User: The target is the ribonuclease P protein component from Bacteria candidate phyla.

Target sequence: MSFKKKPPTSPDVNRAIKRGVKHGNNCFAVFAVPCSDTNSLKPRLFTATISKKFIKKSVDRNLLKRRVRGIFAKNSALFEGKDVVVMARSGSSGLKTFKETEETLLSLFKLYGKTK

Starting binder: DNDIPPETVIWQIEANLAILDEMIDDIADEGNPEYEAEIRRLSRINDRYLGRLDRIEALARAGRDREVYRRARELKRLIRAHRRRVEAVWNAIF

Predicted structure:
């Protein structure tokens, strides 16, 4: 029997934050950790990021989440086999366009692709 | 728990608080009494977070880590606000 909504303390989110490689700027913090299932190559995004403390209107939070998901999908090859958490920081409230959001988030995502 | 750096715990609580905010909003919109156990769990999670942040705040003060101290105090304020929201949703349903 499943509860239709579960209280969200996600073990995967906590593990990514505890054990993942972190990169951040004034708009976002990103944590990425290898998926615990070593046979999985599919990247997973957890957007535990859109806090009312930075963006009060739900329409604006939902827009930011959609943009983050779209940018992640376009760059998912950087995160093959990884669980990824993206967290909004105080600077994210100043991101007005998709392009601004993309440039800011890609500056962090590209750091995961530079590992030798 | 005791081996987790305070800054890491702060990030975990902040991420989970964002998730809890979405969950309580959804429960409030539905207004369904079948969520009684989940609302009670949210109250317990808030209390647990306050306790952990009290300890982090004390450790940050002792270690003179001003940034962790500030973040812990700010998160305590946000969790108290979330706890009030959970109580308000409970009262509206029950």

All structures and effects on binding here are computed by a model, not measured.

In the first round, do I4L and L78I together make the binder–target association less stable?

Advisor: Yes, it is predicted to be less stable. The binder's Leu4 rests against target Lys18 just as Ile4 does, but in its third helix, Ile78 loses the contact Leu78 makes with target Lys53. Branching closer to the backbone may shorten its reach, though the two effects can't be separated. The starting design remains the template.

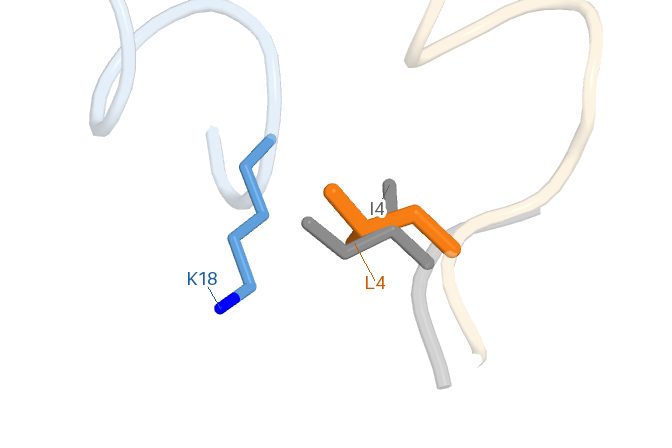
I4L beside target Lys18, with the old side chain in gray, the new one in orange and target residues in blue. Here and below, any dashes link polar atoms that lie close in one sampled model; only those that persist from model to model count as bonds in the text.

User: Imagine the template with only W11I and Y49H. How would its affinity compare?

Advisor: Predicted affinity is far lower, and the model finds no reliable binding position. Trp11, in the binder's first helix, lies across target Lys22, Ala29, Phe31, Met87 and Arg89. Binder Tyr49, in the second helix, has no consistent target contact but might support the fold. Either change could be responsible, and neither is kept.

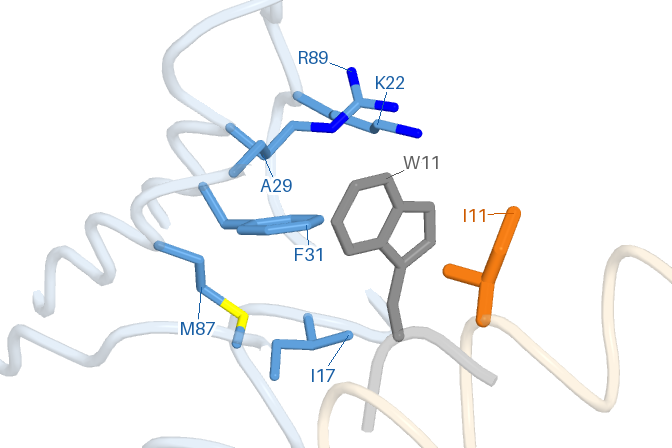
W11I with target Ile17, Lys22, Phe31, Met87 and Arg89.

User: What do L20A and D21Q do to target engagement?

Advisor: Engagement is probably much weaker, with no dependable placement of the binder. Its Asp21 lies against target Lys52, while its Leu20 makes no lasting contact with the target. Trimming a leucine could loosen the helical bundle, but this pair alone can't establish that. The template stands.

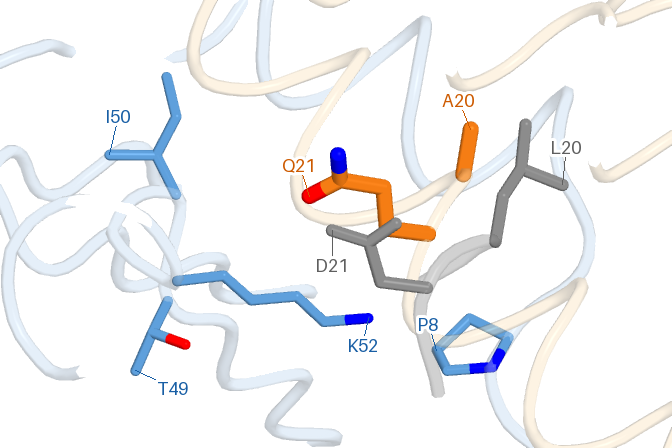
L20A and D21Q with target Pro8, Thr49, Ile50 and Lys52.

User: Does I45D destabilize the association?

Advisor: Yes, the model expects a less stable complex, so the change is dropped. Neither side chain at this second-helix position holds on to the target. Elsewhere, binder Glu7 gains a salt bridge to target Lys22, while binder Glu14 and Leu78 lose target Met87 and Lys53, respectively. Replacing a hydrophobic residue with a charge may disturb how the helices sit.

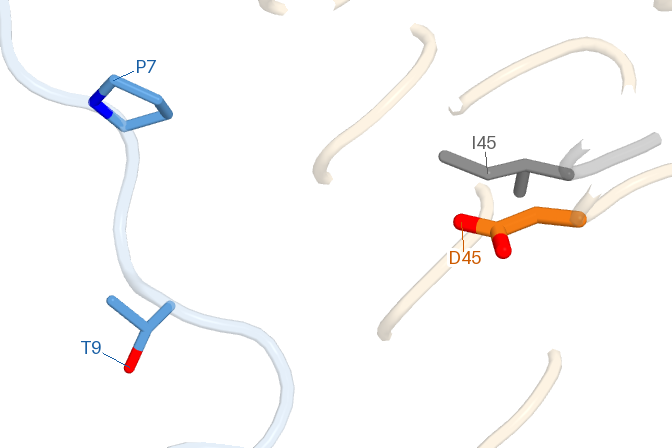
I45D with target Pro7 and Thr9.

User: How would affinity compare with T8E alone?

Advisor: It is predicted to be far lower, and no convincing complex forms. The binder's Thr8 nestles against target Ile17 and Lys18. Glutamate might seem a good partner for lysine, but a longer, charged side chain plausibly fits poorly against the hydrophobic isoleucine. Threonine stays.

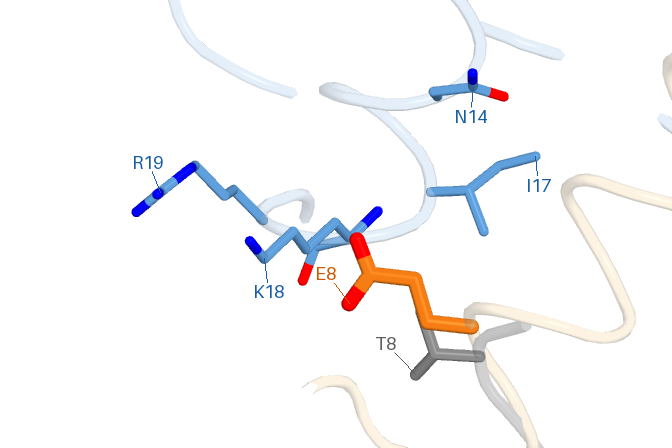
T8E, laid onto the template's pose, with target Asn14, Ile17, Lys18 and Arg19.

User: Predict the consequence of M23Q and R41E for engagement.

Advisor: Probably stronger engagement, and this becomes the template. Binder Met23 only grazes target Phe3, whereas Gln23 settles against target Pro7. Binder position 41 has no stable contact either way, though reversing its charge may suit such a basic target.

The binder also shifts. Its Glu14 gains a salt bridge to target Arg89, its Ala18 meets target Thr49, and its Ile19 meets target Val13. It gives up the bridge from Asp25 to target Lys52 and the contact from Leu78 to target Lys53. The credit belongs to the pair.

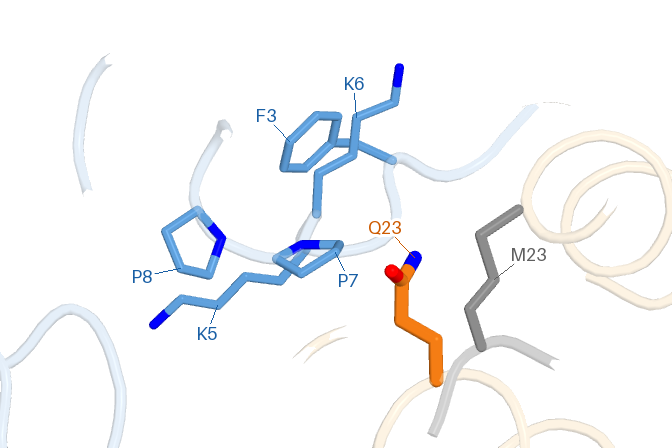
M23Q with target Phe3, Lys5, Lys6, Pro7 and Pro8.

User: Does E57M make the association less stable?

Advisor: Yes, much less stable in the prediction. In this template, the binder's Glu57 forms a salt bridge from the second helix to target Lys53, which neutral methionine cannot do. The binder moves, its Ile4 leaving target Lys18 and its Glu14 leaving target Met87 and Arg89. The bridge appears to help hold the whole orientation, so Glu57 stays.

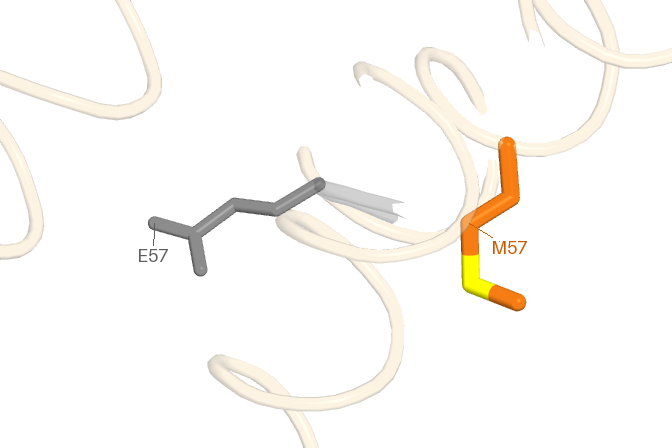
E57M, with the old binder laid onto the new pose and no target residue close enough to draw.

User: Suppose the only difference is W11V. What happens to affinity?

Advisor: Modelled affinity is roughly unchanged, and the template stays. Binder Val11 keeps target Phe31 and Met87, loses Ala29 and Arg89, and picks up Ile17. The large ring seems dispensable here. That casts suspicion on Y49H in the second round, although that round used isoleucine and an earlier template.

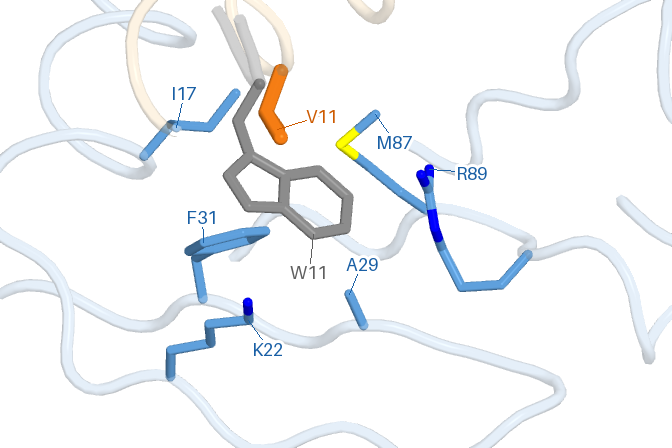
W11V with target Ile17, Ala29, Phe31, Met87 and Arg89.

User: What does D21Q on its own do to engagement?

Advisor: It probably strengthens it, and the change is carried forward. Binder Gln21 still lies along target Lys52, though without the salt bridge that Asp21 makes in this template. Meanwhile, binder Glu14 gains a bridge to target Lys53, and binder Asp25 reaches target Ser58. Those gains may outweigh the loss. L20A now looks the likelier cause of the third round's result, allowing for the different template.

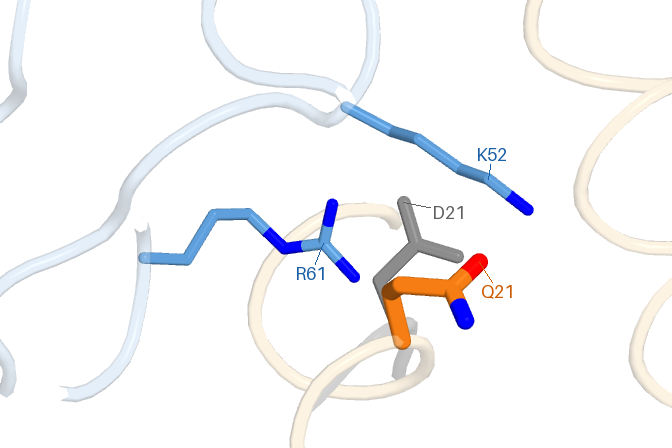
D21Q with target Lys52 and Arg61.

User: Do T8V and Q21S leave the association less stable?

Advisor: Yes, predicted stability falls, and both are discarded. Binder Val8 preserves threonine's contacts with target Ile17 and Lys18. The shorter Ser21 only brushes target Lys52 and Arg61, and binder Glu14 loses target Ser51 and its bridge to Lys53. The contacts point toward the serine, but neither change is isolated.

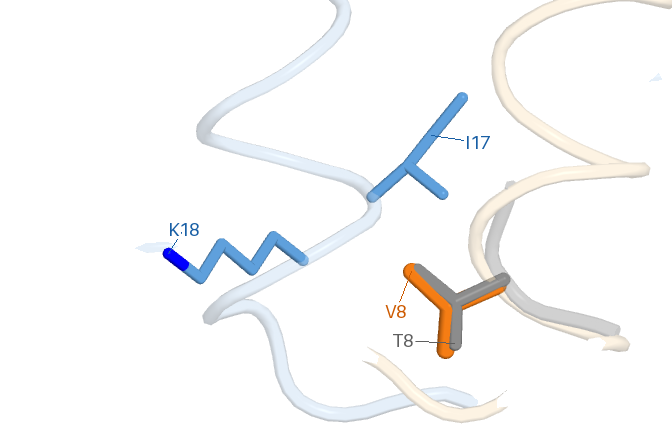
T8V with target Ile17 and Lys18.

User: How would a version with just A18V compare in affinity?

Advisor: Its expected affinity is lower. Binder Ala18 sits against target Thr49, and valine extends that contact to Ile50 and Ser51. Yet binder Glu14 loses target Ser51 and Lys53, and binder Asp25 loses target Ser58. The extra bulk may prop the helix away from its other partners, so alanine stays.

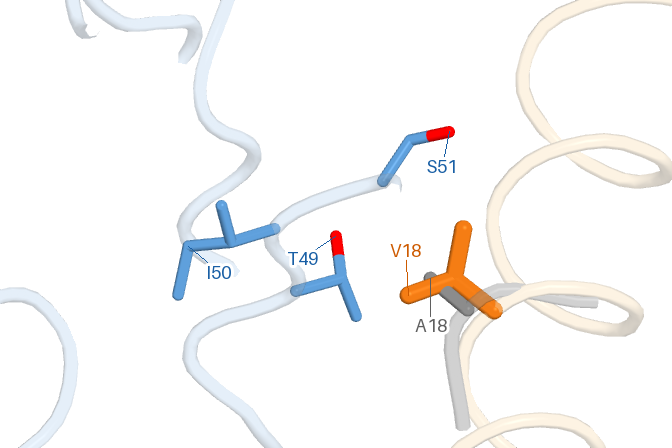
A18V with target Thr49, Ile50 and Ser51.

User: What is the consequence of D54Q for engagement?

Advisor: Probably none, and the template is unchanged. Both aspartate and glutamine at this second-helix position merely skim target Lys53, so the charge seems to contribute little. Binder Leu50 gains a contact with that lysine, while binder Glu30 loses a hydrogen bond to target Ser2.

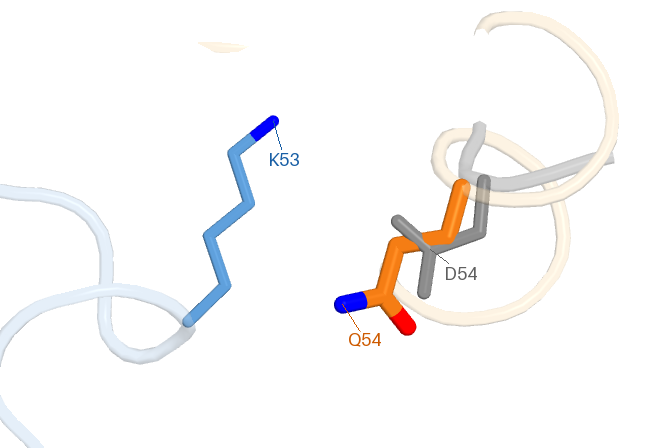
D54Q with target Lys53.

User: Does E14R make the association less stable?

Advisor: Yes, the computed association weakens. The binder's Glu14 bridges to both Lys53 and Arg89 of the target. Arginine keeps the packing on target Ser51 and Met87 and adds Phe54, but puts a positive charge near two others. Bridges from binder Glu22 to target Arg69 and binder Glu57 to target Lys53 also vanish. The site appears to prefer an acid, and Glu14 stays.

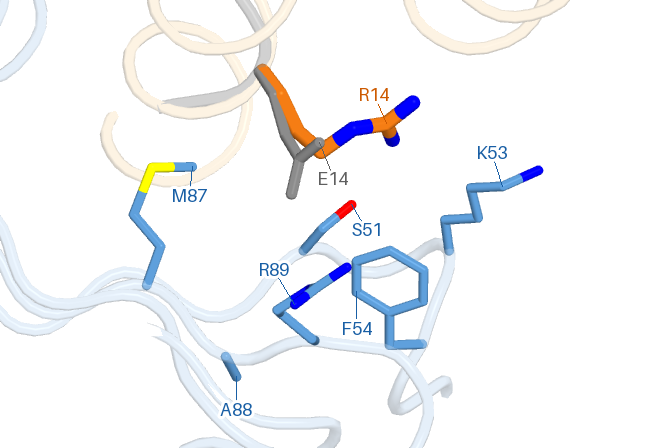
E14R with target Ser51, Lys53, Phe54, Met87 and Arg89.

User: Imagine the template with I19Q and D54M. How does affinity compare?

Advisor: It is far lower in the model, so neither is kept. Binder Ile19 fits among target Pro7, Val13, Thr47 and Thr49, and glutamine trades all of these for a hydrogen bond to target Asn14. Binder Met54 has no regular contact. The binder slides, its Ile4 leaving target Lys18 and its Thr8 moving from target Ile17 and Lys18 to Lys22. Since position 54 tolerates glutamine, the lost hydrophobic packing at 19 is the likelier cause, though unproven.

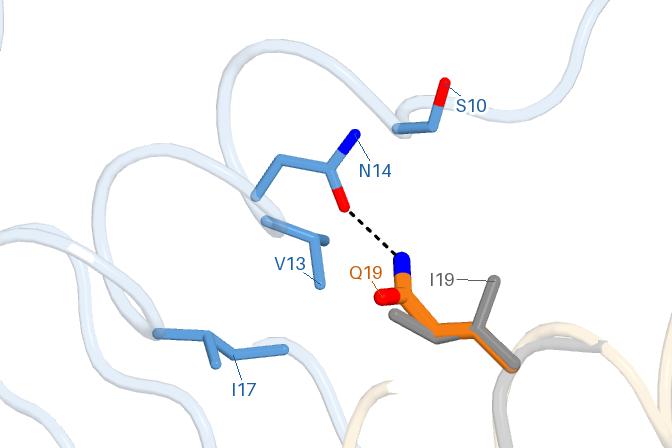
I19Q, with the old binder laid onto the new pose, near target Ser10, Val13, Asn14 and Ile17.

User: Predict how I4K and D47Y affect engagement.

Advisor: It is probably much weaker, and the template holds. Binder Ile4 rests on target Lys18, whereas Lys4 ends up near the like charge of target Lys22. In the second helix, binder Tyr47 touches target Lys53 but gives up Asp47's salt bridge to target Lys52. The pose shifts, pulling binder Thr8 off target Ile17 and Lys18, and binder Trp11 off target Met87. Both changes make the binder more positive, and either could contribute.

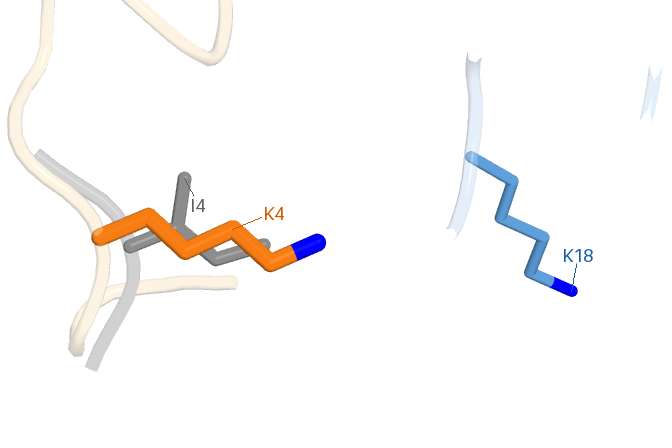
I4K, with the old binder laid onto the new pose, near target Lys18.

User: Does W11D destabilize the association?

Advisor: No, it is predicted to become more stable, and this is the new template. Binder Asp11 gives up tryptophan's packing on target Ala29 and Phe31 but keeps Met87, and forms salt bridges with target Lys22 and Arg89. Pairing with those charges seems to serve better than covering them with a ring, even though binder Ile19 loses target Thr47.

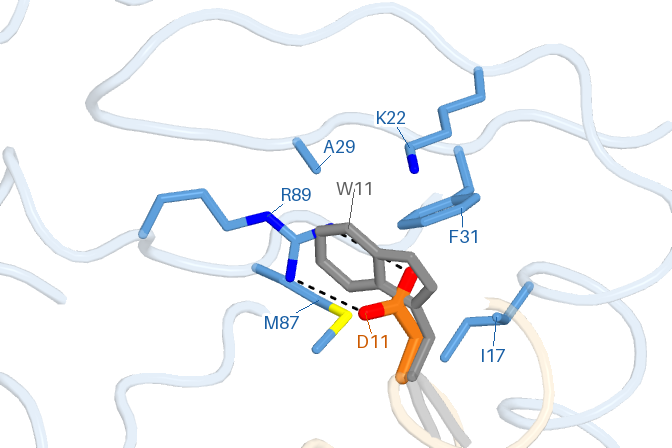
W11D with target Lys22, Ala29, Phe31, Met87 and Arg89.

User: And how would affinity compare with D11H?

Advisor: Predicted affinity is comparable, so Asp11 stays. Binder His11 loses both salt bridges but lies against target Phe31 and Met87, while binder Glu7 takes over the pairing with target Lys22. That may compensate, and it suggests that position 11 need not itself be acidic.

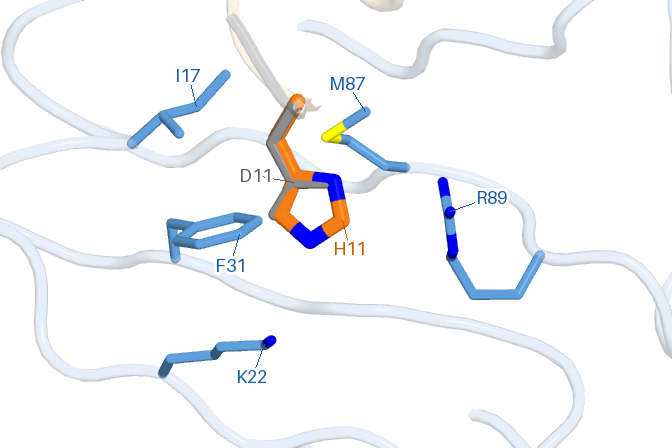
D11H with target Lys22, Phe31, Met87 and Arg89.

User: What does F94R do to engagement?

Advisor: Probably nothing appreciable, and it isn't adopted. Phe94, at the binder's C-terminus, leans on target Ser2 and Lys4, while arginine makes no lasting contact. This packing between two chain ends seems to add little.

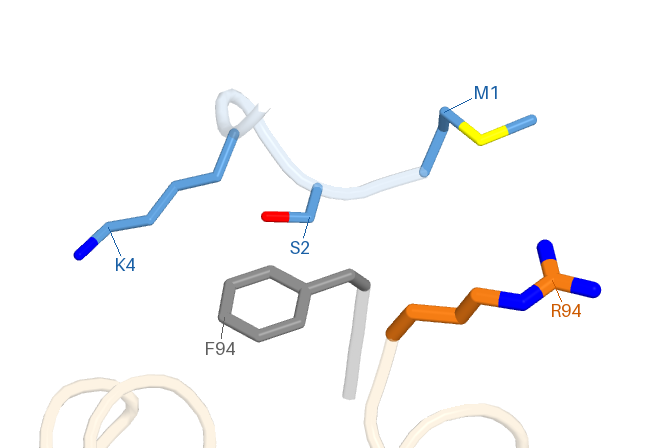
F94R with target Met1, Ser2 and Lys4.

User: Which design is best overall, and what does this target want?

Advisor: The best carries W11D, D21Q, M23Q and R41E. It is predicted to bind far better than the starting design, with a confidently modelled interface.

Its sequence: DNDIPPETVIDQIEANLAILQEQIDDIADEGNPEYEAEIRELSRINDRYLGRLDRIEALARAGRDREVYRRARELKRLIRAHRRRVEAVWNAIF

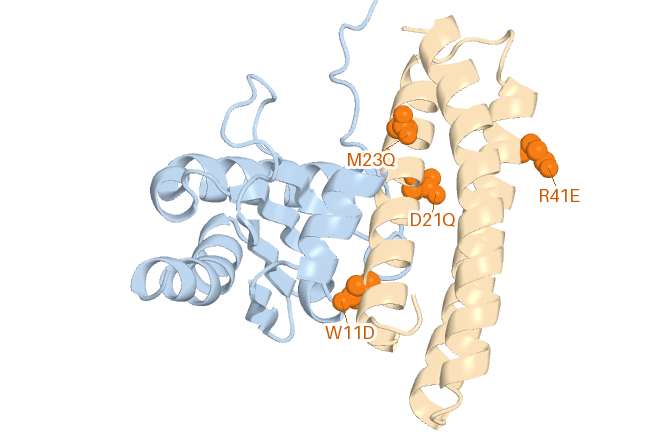
The whole final complex, with the target in pale blue, the binder in pale orange and side chains that differ from the start as orange spheres.

The predictions favor a first helix that carries most of the interface, with acids facing the target's basic residues. Binder Glu14 pairs with target Lys53 and Arg89, Glu22 with Lys65 and Arg69, and Asp25 with Arg61. From the second helix, binder Asp47 and Glu57 reach target Lys52 and Lys53. Single changes support the acids at 14 and 57 most directly. At binder position 11, aspartate bridges target Lys22 and Arg89, though histidine does about as well.

Between the charges, the model favors a close fit: a compact, uncharged side chain at binder position 8 against target Ile17, alanine at 18 against target Thr49, and probably isoleucine at 19 against target Pro7 and Val13. Glutamine suits position 21 beside target Lys52 and, as part of a paired change, position 23 beside target Pro7. Binder positions 54 and 94 show some latitude.

The predictions argue against a positive charge at binder position 14, glutamate at 8, extra bulk at 18 and removing the acid at 57. They also counsel care with hydrophobic residues that may support the binder's fold, such as Ile45 and possibly Leu20.